# A nanobody on the basic face of an ArsR-family regulator

The most distinctive residue of this site is an arginine on a target helix. A second arginine sits a turn further along, and two lysines lie close by, so this face of the protein is strongly positive. The target is a DNA-binding transcriptional regulator of the ArsR family, whose members typically switch genes off by sitting on their DNA.

Target sequence: MRDLAHPDVTEIRLEAVLHALADPQRLEIVRCLAVADREVPCSEVDLAVSKSTITHHYRVLREAGVIRQVYRGTAKMNSLRRDDLDALFPGLLDSVIRAACRRRDVGHPA

The binder is a nanobody, a single antibody domain that reaches its target mainly through three loops, CDR1, CDR2 and CDR3.

Starting nanobody sequence: DVQLQESGGGLVQAGGSLRLSCAASGSIDSFDVVGWWRQAPGKEREFVARIDDEGDIDLADSVKGRFTISIDSAENTLALQMNRLKPEDTAVYYCFALEKEQYWGQGTQVTVSS

Both chains are numbered sequentially from their first residue, not by an antibody scheme. Nothing here was tested at the bench: structures and effects alike are computed.

The arginine is R59, its partner is R62, and the lysines are K51 and K76. Beside them the target offers a tyrosine, Y71, and a small loop, G73 and T74, leading into A75. In the starting model, the binder's CDR1 and CDR2 set acids against the positive charges: D32 and D53 reach K51, D52 and D53 reach K76, and E54 reaches both arginines. CDR3 lies over the T74 region, with K100 near S43 on a helix. This starting nanobody is the first current lead.

## 1. Q102→D

Q102, late in CDR3, hydrogen-bonded to the target's T74 and lay against it. The edit swaps a neutral amide for a shorter, negatively charged acid.

The change is predicted to be harmless, with no clear gain, so the current lead stayed as it was. D102 still hydrogen-bonded to T74 but no longer packed against it. Both side chains are polar and can bond to a threonine, which probably explains the tie.

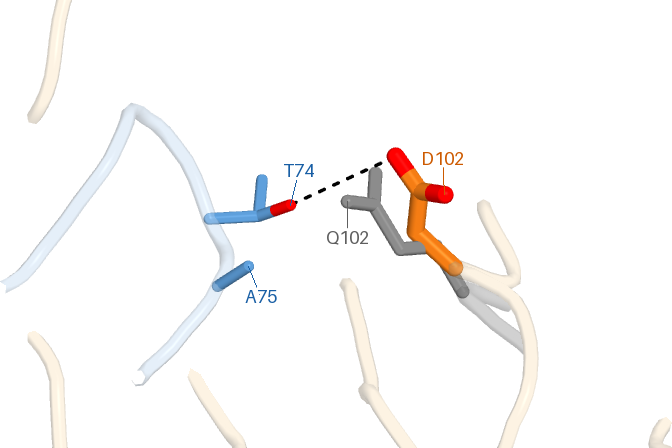
Close-up of Q102→D near target residues T74 and A75, with the old side chain in gray, the new one in orange and the target in blue. These views use one predicted model apiece and draw its polar contacts as dashes; only those that persist from model to model count as bonds in the text.

## 2. S30→Y + E54→K

S30 in CDR1 sat near K51 with little real contact. E54 in CDR2 did much more, lying against R59 and forming salt bridges with R59 and R62. The edits put a large aromatic at 30 and a positive charge at 54.

Together they are predicted to be severely harmful, and the current lead was kept. The modelling gave no pose reliable enough to read contacts from. A lysine facing two arginines would replace attraction with repulsion, a likely contributor, though the pair cannot show how much S30→Y mattered.

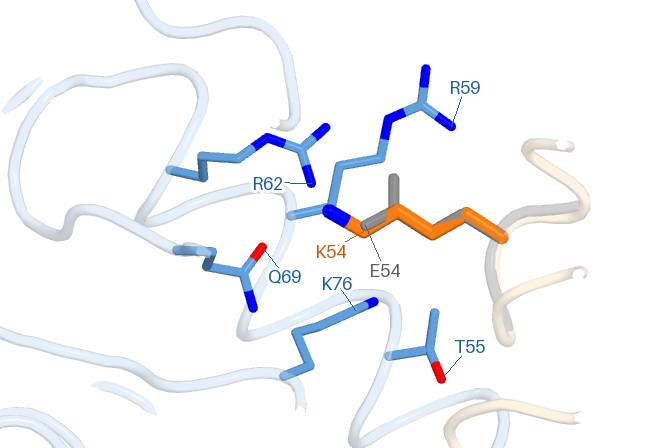
Close-up of E54→K, laid onto the earlier design's pose, near target residues T55, R59, R62, Q69 and K76.

## 3. D52→E + D53→P

These CDR2 neighbors both dealt with lysines. D52 formed a salt bridge with K76 and a hydrogen bond with Y71; D53 formed salt bridges with K51 and K76 and hydrogen-bonded to T55. The first edit lengthens an acid, while the second replaces one with proline.

Computed binding goes down sharply, and the variant was dropped. No trustworthy pose came back. Proline has no charge to offer the lysines, which probably hurt, but the longer acid at 52 may have contributed too.

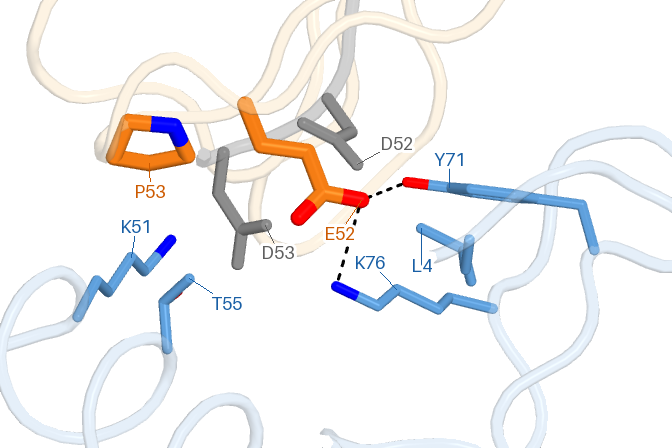
Close-up of D52→E and D53→P near target residues L4, K51, T55, Y71 and K76.

## 4. K100→R + Q102→D

In CDR3, K100 packed against S43, while Q102 held T74 by a hydrogen bond and packing. One edit keeps the positive charge in a different shape; the other brings in an acid.

The pair is computed to be neutral, and the current lead did not change. R100's side chain now hydrogen-bonded to the backbone of S43, while D102 kept only a faint contact with T74. A gain at one position may have offset a loss at the other.

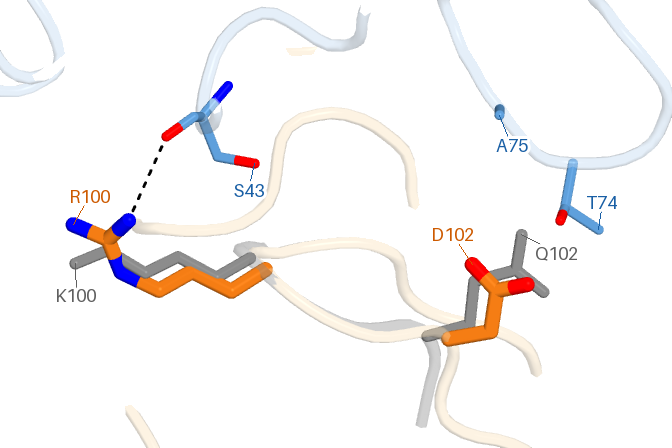
Close-up of K100→R and Q102→D near target residues S43, T74 and A75.

## 5. D52→Y

D52 was still the acid bridging to K76 and hydrogen-bonding to Y71. This edit, made alone, replaces it with a bulky, uncharged aromatic.

It is predicted to impair binding by a wide margin, so D52 remained. The variant gave no dependable pose. The likeliest reason is the missing negative charge opposite K76, with the added bulk a possible second problem.

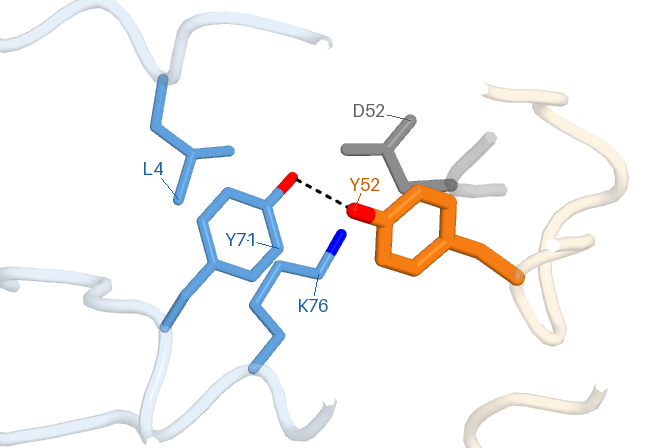
Close-up of D52→Y near target residues L4, Y71 and K76.

## 6. V33→N + L98→Y

V33 in CDR1 lay close to Y71, T74 and K76 but made little of them. L98 in CDR3 packed on A75. The edits put a polar amide at 33 and an aromatic with a hydroxyl at 98.

The pair is predicted to improve binding, and it became the current lead. N33 packed on Y71, and its side chain hydrogen-bonded to the backbone of T74; Y98 covered both T74 and A75. The side chain of R50, in CDR2, gave up a hydrogen bond to the backbone of R2. The fuller contact around T74 is a plausible reason, but the two edits cannot be credited separately.

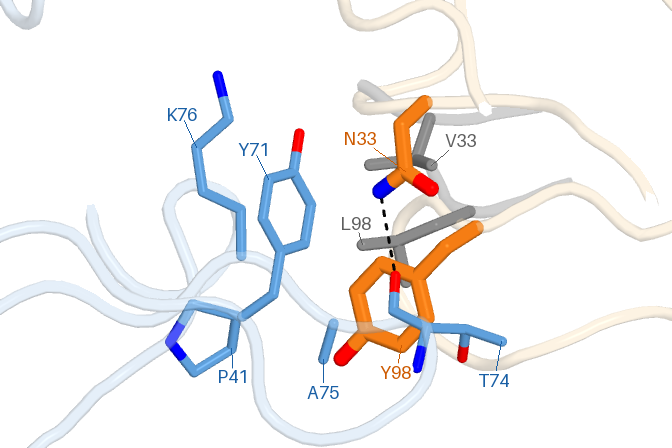
Close-up of V33→N and L98→Y near target residues P41, Y71, T74, A75 and K76.

## 7. D52→L

In the new lead, D52 kept its salt bridge with K76, though its hydrogen bond to Y71 was no longer seen. Leucine is similar in size to aspartate but greasy and uncharged.

The edit is computed to be strongly unfavorable, and D52 was retained. Again there was no pose to rely on. As with tyrosine at this position, the negative charge facing K76 was gone, which probably matters most.

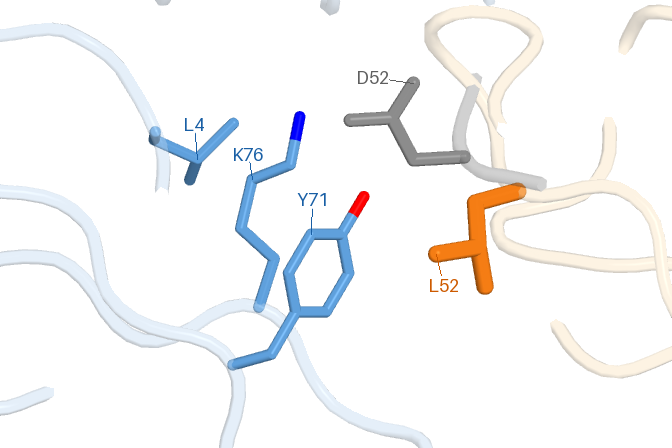
Close-up of D52→L near target residues L4, Y71 and K76.

## 8. R50→L + F96→W

R50 in CDR2 packed on Y71, and F96 in CDR3 packed on T74. The first edit removes a positive charge; the second enlarges an aromatic.

Together they are predicted to be very harmful, and neither was kept. The model offered no credible pose, so its contacts cannot explain the fall. Leucine may be a poorer partner for the tyrosine, or tryptophan may be too large for its place; this pair cannot tell which.

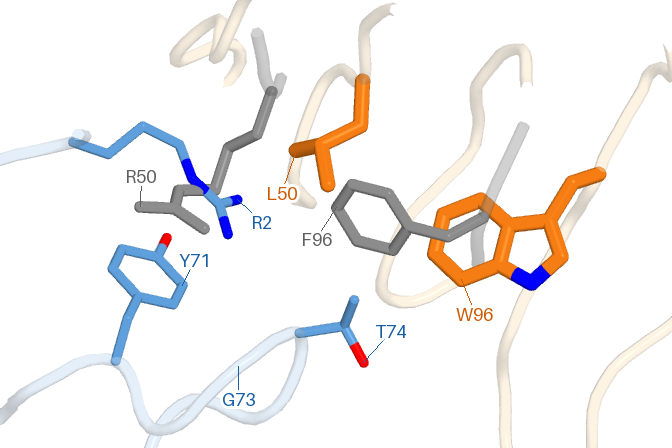
Close-up of R50→L and F96→W near target residues R2, Y71, G73 and T74.

## 9. D56→I

In the starting model, D56 in CDR2 formed a salt bridge with R2, near the target's flexible-looking start. In the current lead it had no steady contact. The edit trades this acid for a branched, hydrophobic side chain.

Computed binding goes up, and the variant took over as the current lead. I56 packed on L4. Two hydrophobic side chains meeting where an acid had been idle is a likely source of the gain.

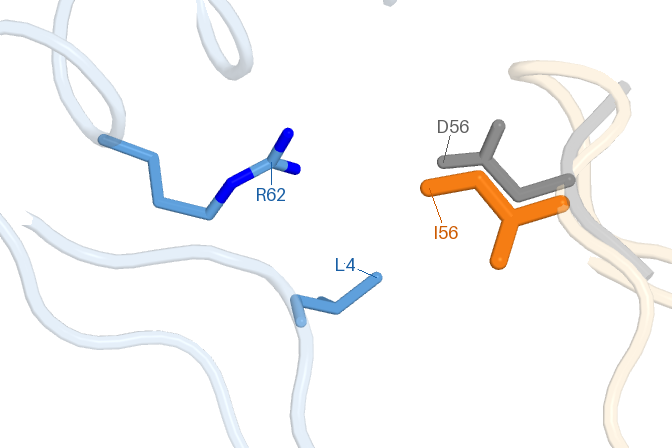
Close-up of D56→I near target residues L4 and R62.

## 10. Q102→D

This edit returned on the improved background, where Q102 was hydrogen-bonded to T74.

Once more it is predicted to make no real difference, and Q102 stayed. D102 hydrogen-bonded to T74 and also packed on it. Either polar side chain seems able to serve this threonine.

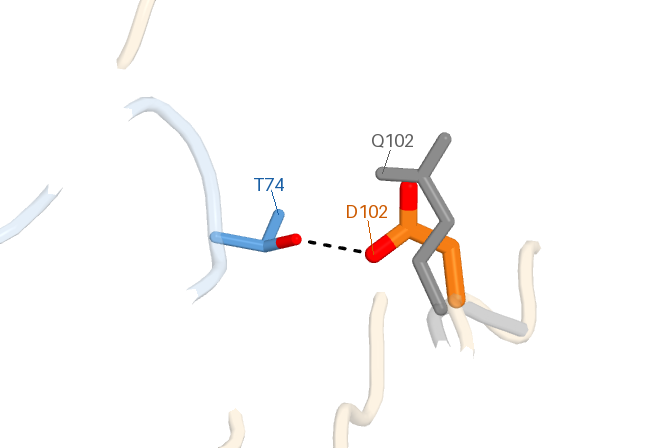
Close-up of Q102→D near target residue T74.

## 11. D58→E

D58, toward the end of CDR2, packed on R2 and formed a salt bridge with it. Glutamate keeps the charge and adds length.

The result is predicted to be about even, so the current lead stood. E58 lost R2 and came only loosely near Y71. Elsewhere, the side chain of R50 gained a hydrogen bond to the backbone of G73, and I56 gained packing on D3. Those gains may have paid for the lost salt bridge.

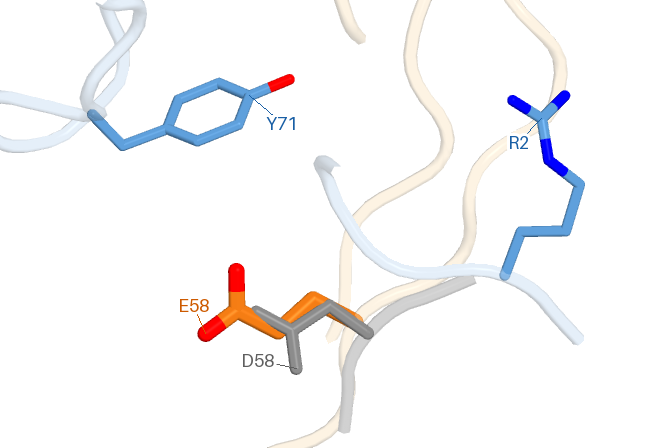
Close-up of D58→E near target residues R2 and Y71.

## 12. V34→M

V34 belongs to CDR1 but had no steady contact with the target. Methionine is also hydrophobic, but longer and more flexible.

The edit is predicted to be helpful, and the variant became the current lead. Yet M34 did not touch the target either, and the one change noted elsewhere was the loss of a salt bridge between E54 and K76. The contacts do not explain the gain. An effect within the nanobody itself is possible, but nothing here shows it.

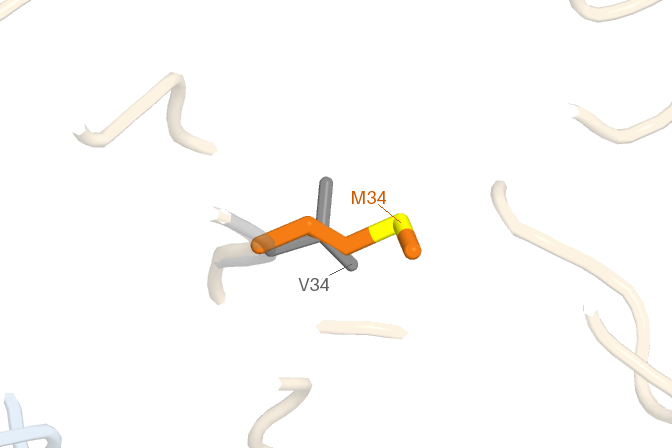
Close-up of V34→M, with no target residue close enough to be drawn.

## 13. D53→S + K100→D

D53 held K51 and K76 by salt bridges, and T55 by a hydrogen bond and packing. K100 packed on S43. One edit removes a negative charge; the other turns a positive charge negative.

The pair is predicted to be badly harmful and was set aside. S53 kept its hydrogen bond and packing with T55 but had no charge for the lysines, and D100 hardly met S43. Losing both salt bridges is the likely main cost, though the change at 100 may have added to it.

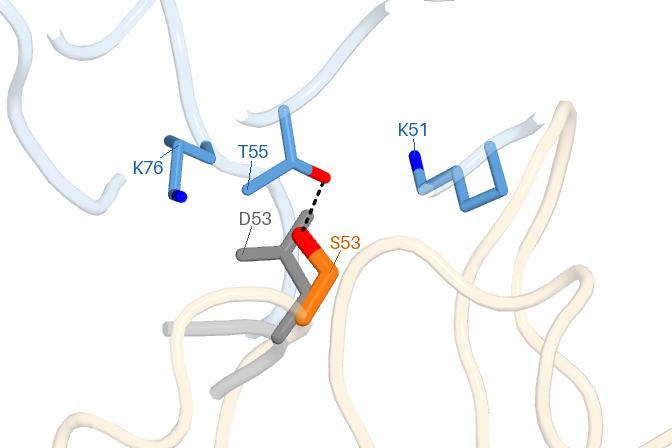
Close-up of D53→S near target residues K51, T55 and K76.

## 14. N33→S + E54→D

N33 packed on Y71 and hydrogen-bonded through its side chain to the backbone of T74. E54 lay on R59 and bridged to R59 and R62, with the target's own acid E63 uncomfortably near. Both edits shorten a side chain while keeping its general character.

Computed binding goes down steeply, and the current lead held. Much of the interface nonetheless survived: S33 kept the T74 hydrogen bond but not Y71, and D54 kept both salt bridges and also touched T55. Y98 gained P41, the backbone of E99 gained a hydrogen bond to S43, and W37 lost T74. The missing Y71 contact may have hurt, but these contacts do not account for so large a drop.

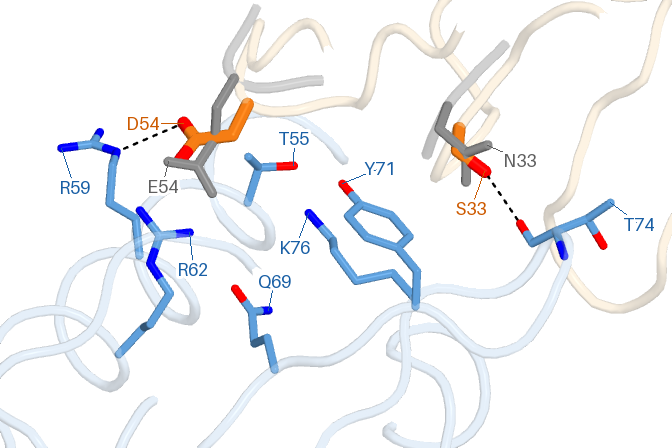
Close-up of N33→S and E54→D near target residues T55, R59, R62, Q69, Y71, T74 and K76.

## 15. D32→E

D32 in CDR1 formed a salt bridge with K51. Glutamate carries the same charge on a longer side chain.

The edit is predicted to be harmful, plainly though not drastically, and D32 was kept. E32 drifted among C42, K51 and K76 without a firm hold on any. E54 gained contact with T55 and a salt bridge with K76, while W37 lost T74. Here the length of the acid, not just its charge, appears to matter.

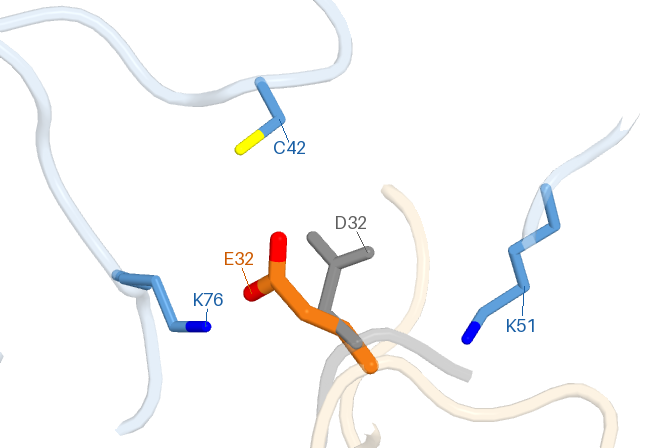
Close-up of D32→E near target residues C42, K51 and K76.

## 16. R50→L

R50 packed on Y71. This edit had appeared earlier beside F96→W; now it stood alone.

It is computed to be highly unfavorable by itself, and R50 remained. L50 packed on R2 instead, N33 also lost Y71, and W37 lost G73. In exchange, D52 packed on Y71, while E54 reached T55 and K76 and moved away from E63. Arginine can pair well with an aromatic ring, and leucine evidently did not replace it. The part played by F96→W in the earlier pair remains unknown.

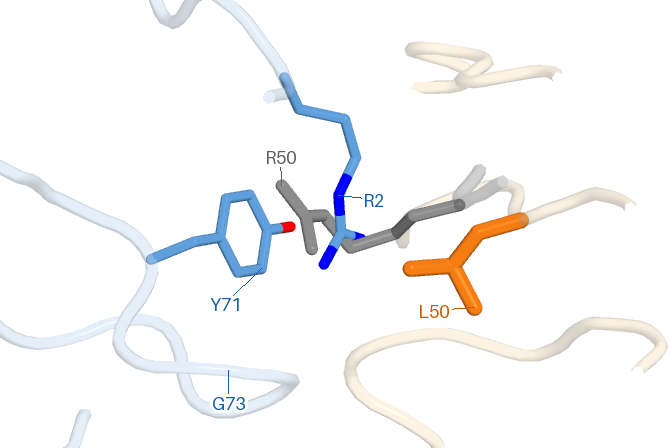
Close-up of R50→L near target residues R2, Y71 and G73.

## 17. E54→R

E54 still faced R59 and R62, bridging to both, with E63 nearby. The edit reverses its charge.

Binding is predicted to suffer heavily, and E54 stayed in place. No pose was sound enough to interpret. A third arginine beside the target's two would be expected to repel them, and the nearby E63 apparently did not make up for it.

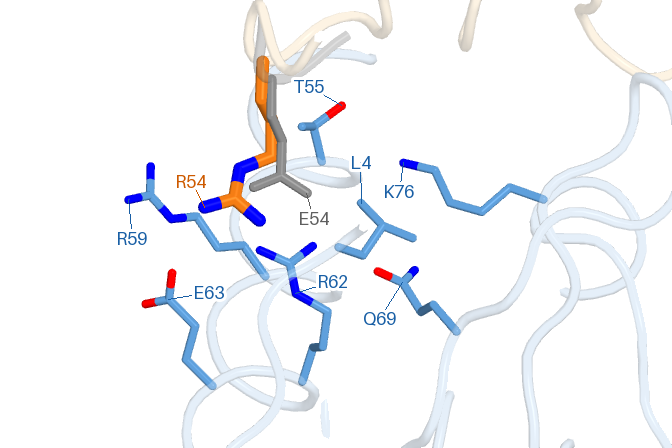
Close-up of E54→R, laid onto the earlier design's pose, near target residues L4, T55, R59, R62, E63, Q69 and K76.

## 18. D53→G

D53 bridged to K51 and K76 and also held T55. Glycine removes the side chain altogether.

This single edit is predicted to be very damaging, and D53 was kept. G53 had only a trace of contact with T55. The loss of both salt bridges and the hydrogen bond offers a straightforward reason.

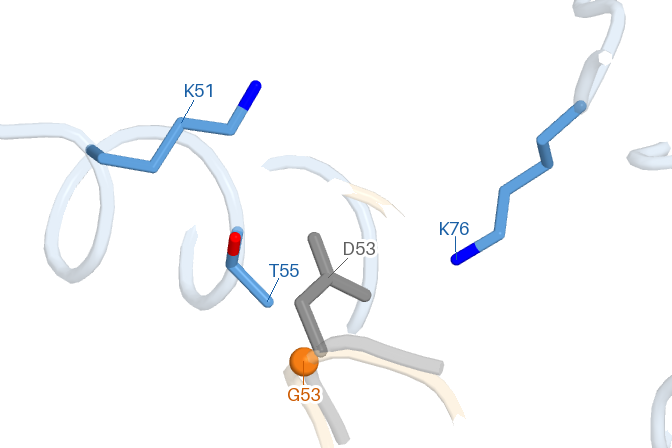
Close-up of D53→G near target residues K51, T55 and K76.

## 19. F31→M

F31 in CDR1 came near K51 without engaging it firmly. Methionine swaps an aromatic ring for a flexible, still hydrophobic chain.

The edit is computed to be neutral, and F31 was retained. M31 made the same weak approach to K51, so there was little contact to gain or lose.

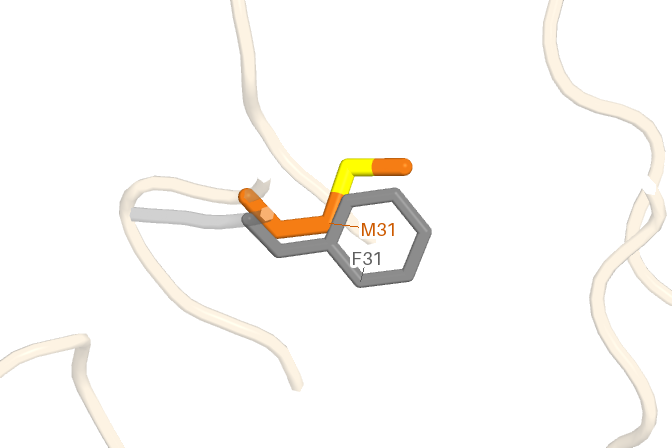
Close-up of F31→M, with no target residue close enough to be drawn.

## The design that came out ahead

The best design carries V33→N, L98→Y, D56→I and V34→M. It is predicted to bind far better than the starting nanobody, with moderate confidence in its modelled interface.

Final nanobody sequence: DVQLQESGGGLVQAGGSLRLSCAASGSIDSFDNMGWWRQAPGKEREFVARIDDEGIIDLADSVKGRFTISIDSAENTLALQMNRLKPEDTAVYYCFAYEKEQYWGQGTQVTVSS

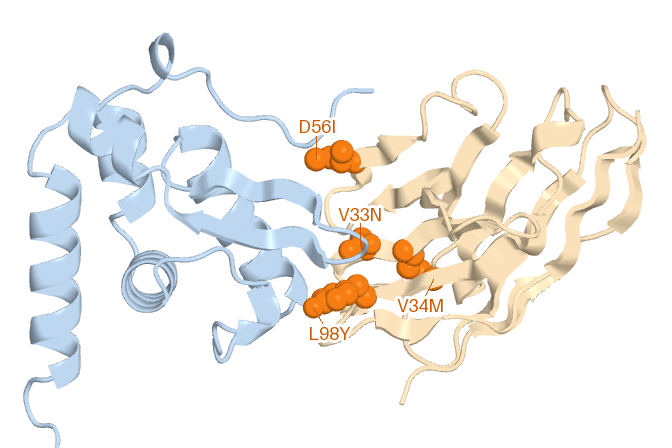
The whole final complex, with the target in pale blue, the binder in pale orange, and the side chains that differ from the start as orange spheres.

## What this target wants from a binder

The predictions favor acids opposite the basic face, each suited to its place. Position 53 calls for aspartate: glycine alone was strongly unfavorable, and serine, tested with another edit, did no better despite keeping T55. Position 52 needs a negative charge toward K76, since tyrosine and leucine each failed. Whether glutamate would serve there is open, because it was tried only beside a proline. At 32, aspartate is preferred to glutamate for holding K51. At 54, glutamate suits R59 and R62, and a positive charge should be avoided; aspartate is doubtful, having been tried only together with N33→S.

Not every position near the target wants an acid. R50 is favored over leucine against Y71. Isoleucine at 56 is favored where it can meet L4. Asparagine at 33 and tyrosine at 98 look good around Y71, T74 and A75, but their gain was shared.

Some positions are forgiving. Glutamine and aspartate are interchangeable at 102, as are phenylalanine and methionine at 31, and aspartate and glutamate at 58. Methionine at 34 is favored for reasons the contacts do not reveal, a reminder that a residue can matter without touching the target. In short, the predictions favor keeping the acids that face lysines and arginines, adding hydrophobic or aromatic contact around them, and not placing new positive charge against R59 and R62.